Q: The target is a helix-turn-helix transcriptional regulator from Rhizobiaceae: MAEHIKVVLKRNLASGRPDIANAAQELGLSQRTLQRRIREAGTTFRALLDEVRQELAISLLADASIAIDEIAFLLGYDDASSFYRSFKNWRKTSPHQWRRTNGKTQI

The starting design is a 63-residue minibinder: SEERIRELEAELEVLKERIAKLLFYIEENFDGDTSEAVAELKVLSRLYRRVQAELKIEEEEAQ

Predicted structure:
Amino acid sequence: MAEHIKVVLKRNLASGRPDIANAAQELGLSQRTLQRRIREAGTTFRALLDEVRQELAISLLADASIAIDEIAFLLGYDDASSFYRSFKNWRKTSPHQWRRTNGKTQI
Amino acid sequence: SEERIRELEAELEVLKERIAKLLFYIEENFDGDTSEAVAELKVLSRLYRRVQAELKIEEEEAQ
């Protein structure tokens, strides 16, 4: 169940609408039913969205050729600053610094 | 025009699906060579933003 919800979230990130209403509609569920299933899985909608965004960010940052501002857009953020703040919360460093330390191609 | 709005909306749906497929591929194959997929993703991302901006202008002019 959680894996299926994460697939739906990934599909909707670039549209800027990775919210529970759109996720429920795509799954053919009411919002209440979807929220209940998420709770029964032991997590929250926000936590699932953060997981999806973090996992994709790490994958995209590994390739130095994609601009960090483009990554922010692909993850559904309105601006790069919002992405930078989230990433700092997740990894305790900036996306730029993380890429320098952990990217596949050292420059 | 309303016809132009429908055209732009259809284009966005196609681009959204293509972008999603590339994101799935990159994540599943992160330990392999994903450079071609990333290059395509960059092109589609910029095209998506351009079409999205054009749709916004058309919608504002229709209101």

Where do they meet?

A: The binder's two helices cover a hydrophobic patch formed by target L56, L60, I66, F73 and L74. Around it lie the target's basic K10 and R11 and acidic D63 and E70. All structures and outcomes here are predictions, with no measurements behind them.

Q: Call the best design so far the template. The first mutant carries K16N, A20V and F30Y. In binder helix 1, K16 grazes target R11, N12 and S15, and A20 rests on R11. Loop residue F30 makes a backbone hydrogen bond to target K104. Would this mutant hold on more firmly?

A: Yes, it is predicted to, and it becomes the template. N16 hydrogen-bonds to the backbone of target R11, V20 packs against R11, and Y30 keeps the bond to K104. The new bond and larger valine may secure helix 1, but their contributions cannot be separated.

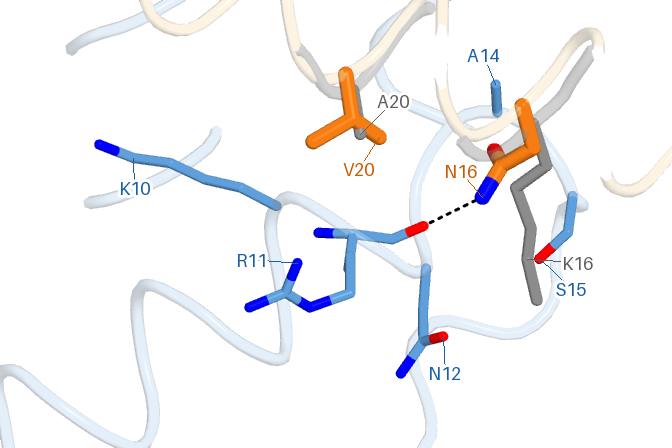
K16N and A20V beside target R11, N12 and S15, with old side chains gray, new ones orange and target residues blue. Throughout, dashed lines are the polar contacts of just the one model drawn; the text goes by what most predictions agree on, which may be fewer bonds.

Q: I26L changes a helix 1 residue lying against target S59 and L60. How should it rank against the template?

A: Far below it in predicted binding, with no reliable placement on the target. Leucine is the same size but branches farther from the backbone, so shape probably matters here.

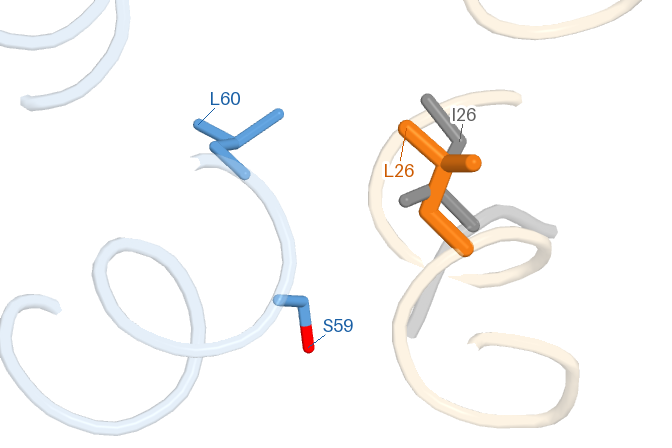
I26L beside target S59 and L60.

Q: Next come N16M, D31L and R49F. N16 bonds to target R11's backbone, loop residue D31 has no lasting contact, and R49 in helix 2 leans on target F73. Would you expect these to help engagement?

A: No, they should hinder it severely, and no convincing complex emerges. Methionine cannot make asparagine's side-chain hydrogen bond, which may contribute, though any of the three could be responsible.

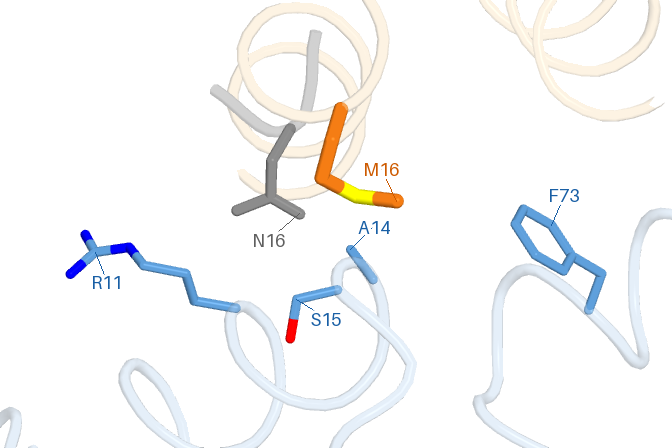
N16M near target R11, A14, S15 and F73.

Q: Does binding improve with L23Q, V38S and K42Y? L23 in helix 1 touches target L60. In helix 2, V38 meets target D63 and I66, while K42 lies along S65 and I66 and hydrogen-bonds to S65's backbone.

A: No, predicted binding declines sharply, leaving the binder's position uncertain. Two hydrophobic contacts turn polar and the lysine's amino group disappears, so several anchors may fail together.

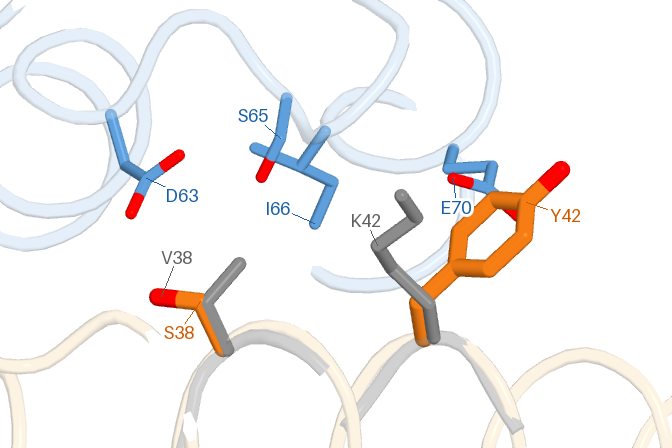
K42Y and V38S laid onto the template's pose, near target D63, S65 and I66.

Q: Take E28K, V38I and L47E. V38 sits against target D63 and I66, while E28 in helix 1 and L47 in helix 2 have no stable partner. Would the binder grip more firmly?

A: No, the modelled grip is about as before, so the template stays. I38 touches target D63, and K28 and E47 remain out of contact, which probably explains why their new charges are tolerated.

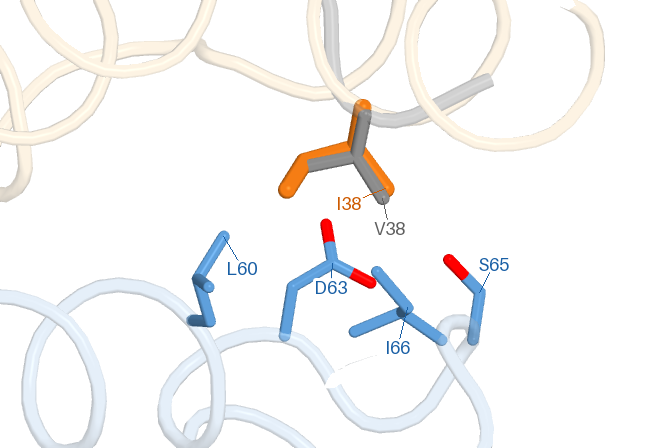
V38I among target L60, D63, S65 and I66.

Q: L41G, R49D and Q52I all fall in helix 2. L41 contacts target L74, R49 contacts F73, and Q52 brushes S15 and F73. Where does this mutant rank?

A: Far below the template in the predictions, without a dependable binding mode. Glycine removes a hydrophobic side chain, and aspartate brings negative charge near target E70. Either could hurt, but neither is isolated.

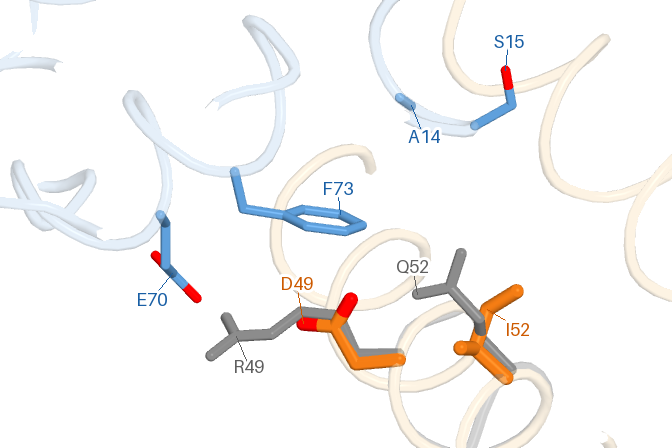
R49D and Q52I laid onto the template's pose, near target S15, E70 and F73.

Q: Would you expect K42Y, S45L and Y48F to help? K42 holds target S65 and I66. Farther along helix 2, S45 rests on target F73, and Y48 on A14 and F73.

A: No, they should greatly hinder engagement, and no trustworthy arrangement is found. Leucine may crowd a space that suits serine. K42Y also appears in an earlier losing mutant, but again its own effect is unclear.

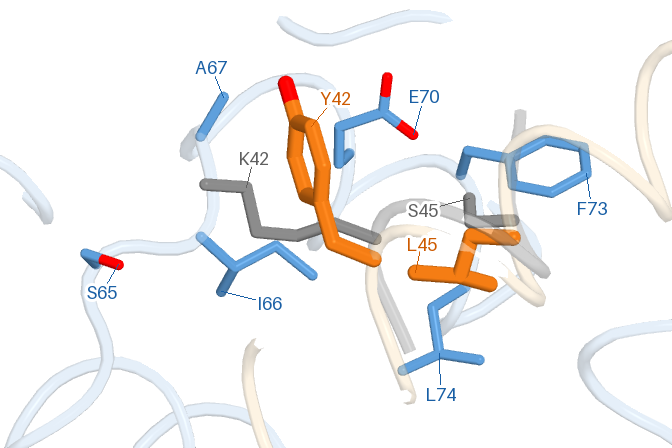
K42Y and S45L near target S65, I66, E70 and F73.

Q: Consider T34W, V38Y and Y48T. Loop residue T34 skims target D63 and K104, V38 meets D63 and I66, and Y48 covers A14 and F73. Is binding improved?

A: No, computed binding falls steeply and the complex is poorly defined. Plausibly the new rings are too bulky near target D63, or threonine is too short to cover F73.

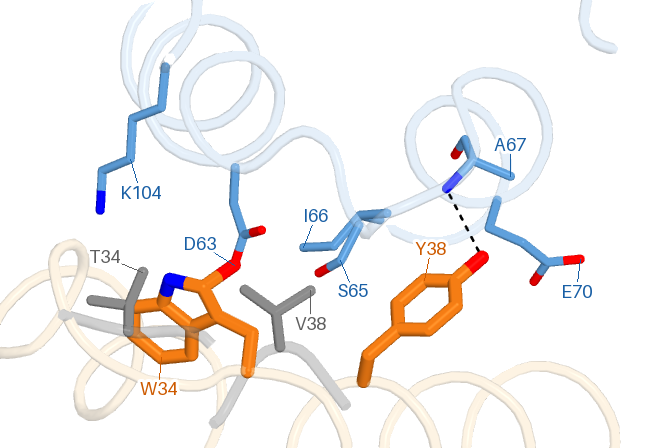
V38Y and T34W near target D63, I66 and K104.

Q: E2R reverses a charge at the start of helix 1, where there is no persistent target contact. Would the hold be firmer?

A: No, it is predicted to be about as firm, and the template is kept. R2 also finds no partner, presumably being too distant to matter.

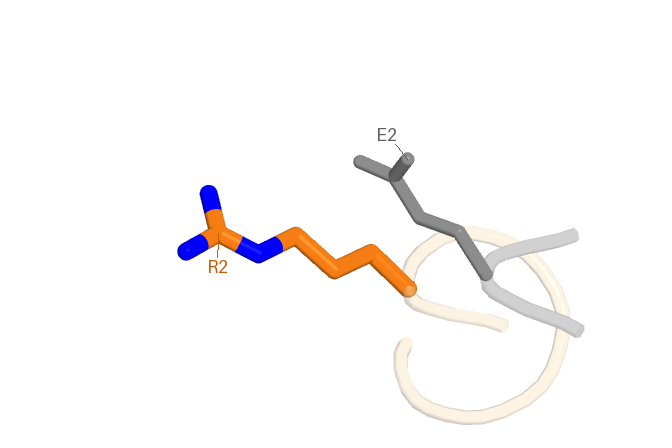
E2R, with no target residue close enough to draw.

Q: E27K reverses another helix 1 charge. E27 forms a salt bridge with target K10 and packs against L56, but also sits near the like-charged E55. How should this mutant rank?

A: Far below the template in predicted binding, with no credible docking. Lysine probably turns attraction to target K10 into repulsion, outweighing any relief near E55.

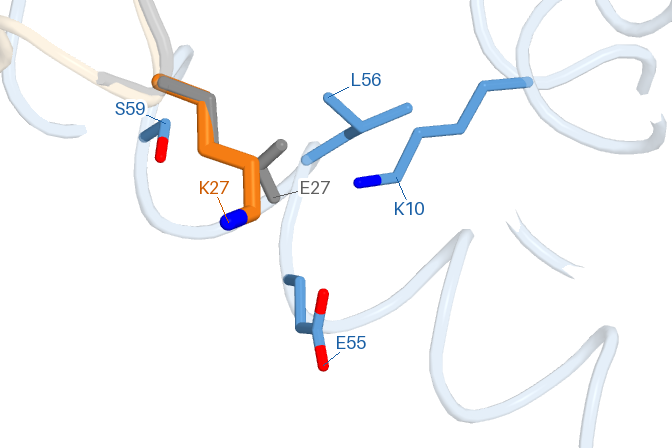
E27K among target K10, E55, L56 and S59.

Q: K42R keeps the charge of the residue that bonds to target S65's backbone and lies along S65 and I66. Should it help engagement?

A: No, it should hinder it. R42 retains those contacts and even adds a salt bridge with target E70, so the contacts do not explain the decline.

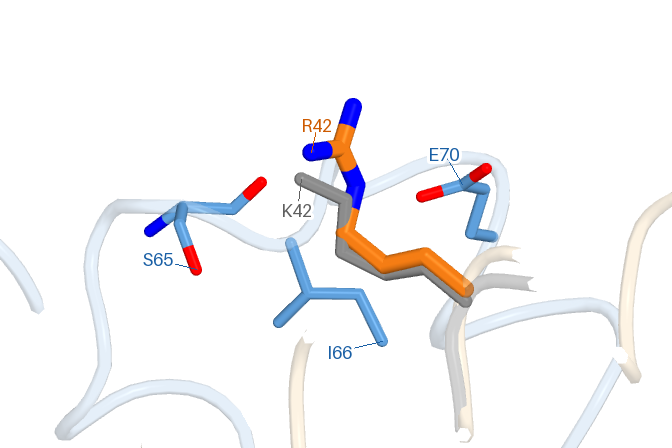
K42R beside target S65, I66 and E70.

Q: K42H replaces that same lysine against target S65 and I66. Does this version bind better than the template?

A: No, modelled binding declines greatly, and the binder has no clear placement. Histidine is shorter and mostly uncharged. Taken with arginine and tyrosine, it suggests that this spot prefers lysine's slim, flexible chain and charged tip.

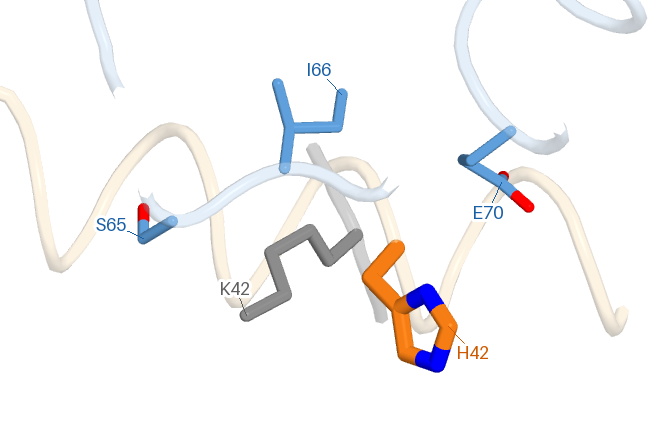
K42H beside target S65, I66 and E70.

Q: Now L22G, I26V and V38I. L22 in helix 1 has no regular target contact, I26 touches target S59 and L60, and V38 touches D63 and I66. Would the binder hold more firmly?

A: Yes, more firmly by prediction, and all three enter the template. G22 stays out of contact, V26 keeps target S59, and I38 meets D63 and I66. Binder I19 gains target A14, and binder L23 gains target L74, suggesting that the helices settle differently. Valine preserves the early branching that leucine lacks at position 26, which may explain its acceptance, though no single mutation can take the credit.

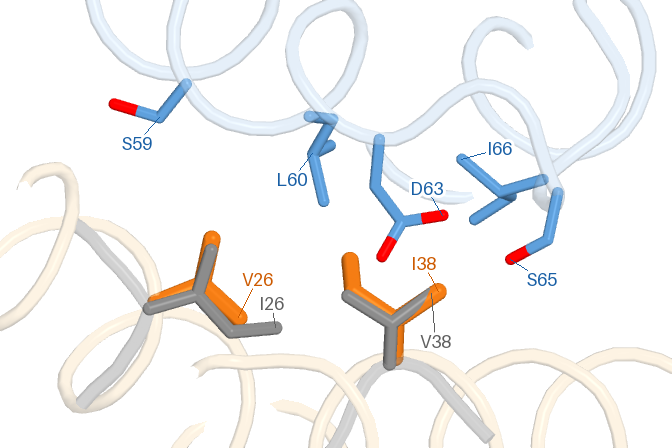
V38I and I26V near target S59, L60, D63 and I66.

Q: R49P puts proline into helix 2, where arginine leans on target F73. How should it rank?

A: Above the template in predicted binding, so it is carried forward. P49 still touches target F73. Binder K42 gains a salt bridge with target E70, binder S45 packs against E70, and binder I19 reaches target L74. Proline usually disrupts helices, but here a small bend or a more compact side chain may allow closer seating.

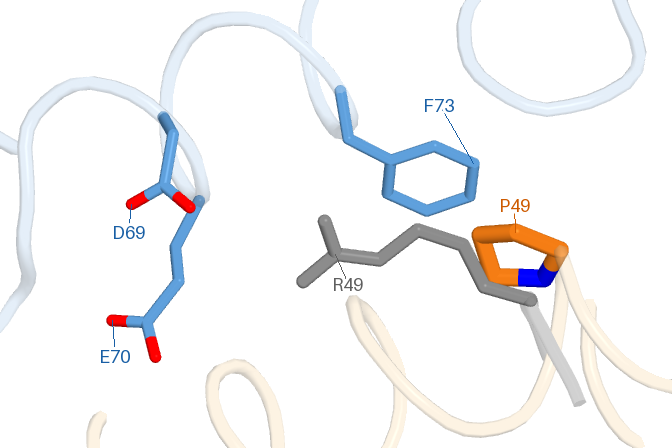
R49P near target D69, E70 and F73.

Q: Would you expect F24E, P49R and Q52R to help? F24 in helix 1 lies against target V7 and K10, P49 rests on F73, and Q52 just reaches S15.

A: No, they should hinder engagement. E24 loses steady contact, R49 touches target F73, and R52 grazes A14, S15 and F73. Binder Y48 gains target A14, but the contacts that came with proline vanish. Losing the phenyl ring and losing proline may both contribute.

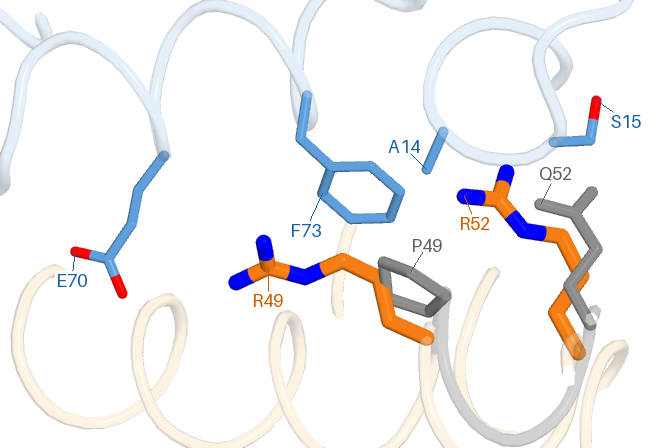
P49R and Q52R near target A14, S15, E70 and F73.

Q: What about Q52R alone, replacing the glutamine that brushes target S15? Does binding improve?

A: No, computed binding drops sharply, with no well-supported complex. So slight a contact does not explain this. The previous mutant includes Q52R and suffers less, so the effect may depend on neighbors such as binder P49.

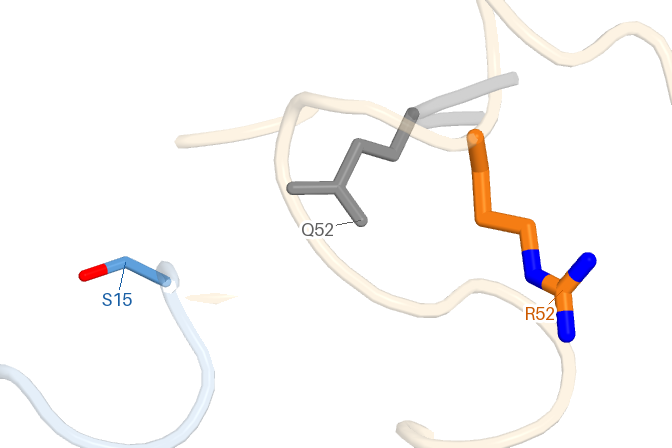
Q52R laid onto the template's pose, beside target S15.

Q: A62L sits at the end of helix 2, where alanine has no steady partner on the target. Would it tighten the hold?

A: No, the expected hold is about the same, and the mutation is not retained. L62 makes no lasting contact either, so its added hydrophobic surface probably goes unused.

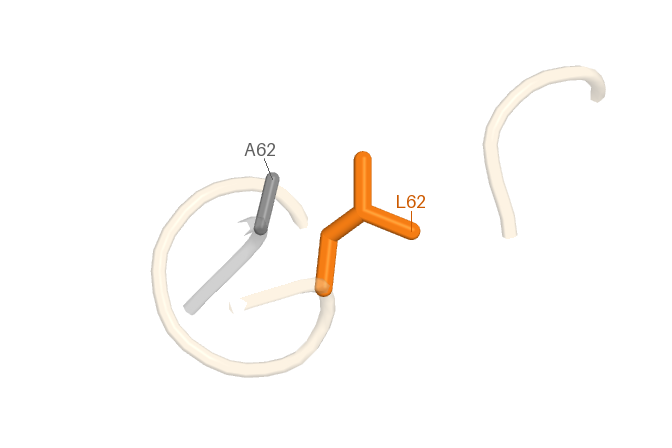
A62L, with no target residue close enough to draw.

Q: How should E9R, P49R and A62L rank together? E9 in helix 1 and A62 lie outside the interface, while P49 rests on target F73.

A: Below the template in predicted binding. R9 and L62 stay out of contact, and R49 touches target F73. Once more, binder I19 loses target L74, and binder K42 and S45 lose target E70. Removing proline is the likeliest cause, since this mirrors R49P.

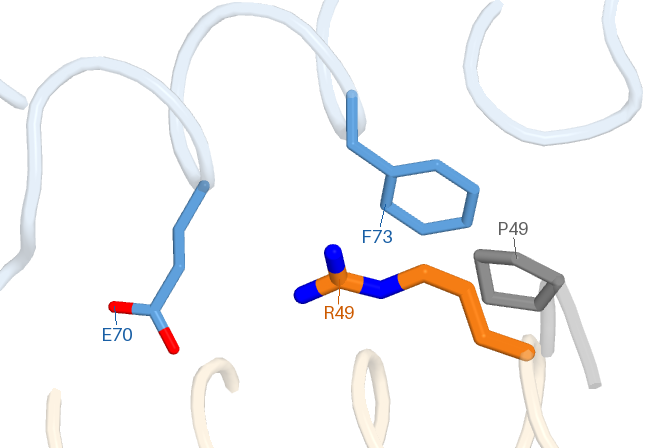
P49R beside target E70 and F73.

Q: Which design comes out best overall?

A: The one carrying K16N, A20V, L22G, I26V, F30Y, V38I and R49P. It is predicted to bind far better than the start, with a confidently modelled interface.

Its sequence is: SEERIRELEAELEVLNERIVKGLFYVEENYDGDTSEAIAELKVLSRLYPRVQAELKIEEEEAQ

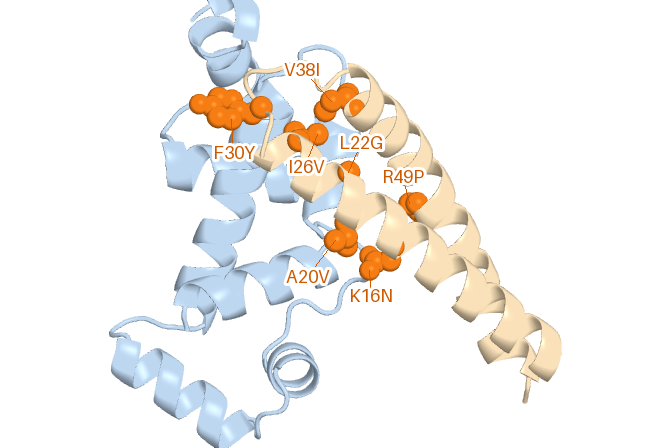
The whole final complex, with the target pale blue, the binder pale orange and side chains that differ from the start as orange spheres.

Q: What does this target want from a binder?

A: The predictions favor a hydrophobic center, with binder I19, L23 and L41 covering target L60, F73 and L74. Beside it, they favor side chains that branch near the backbone, valine or isoleucine, at binder positions 26 and 38.

Along helix 1, the favored design surrounds target R11 with a hydrogen bond from N16, a salt bridge from E17 and packing from V20. Target K10 takes the ring of binder F24 and the negative charge of binder E27. In the loop, binder G32 and T34 hydrogen-bond to target K104.

Along helix 2, binder K42 links target S65 and E70, and binder R46 pairs with target D69 and E70. The binder's small S45, aromatic Y48 and compact P49 surround target F73. Single mutations support the choices at positions 27, 42, 49 and 52 most directly, while the rest lean largely on contacts or combined changes.

The predictions argue against leucine at 26, lysine at 27, replacing lysine at 42, and arginine at 49 or 52. Less certainly, they discourage making the hydrophobic contacts polar or crowding them with large rings. Changes at the binder's far ends bring no predicted gain.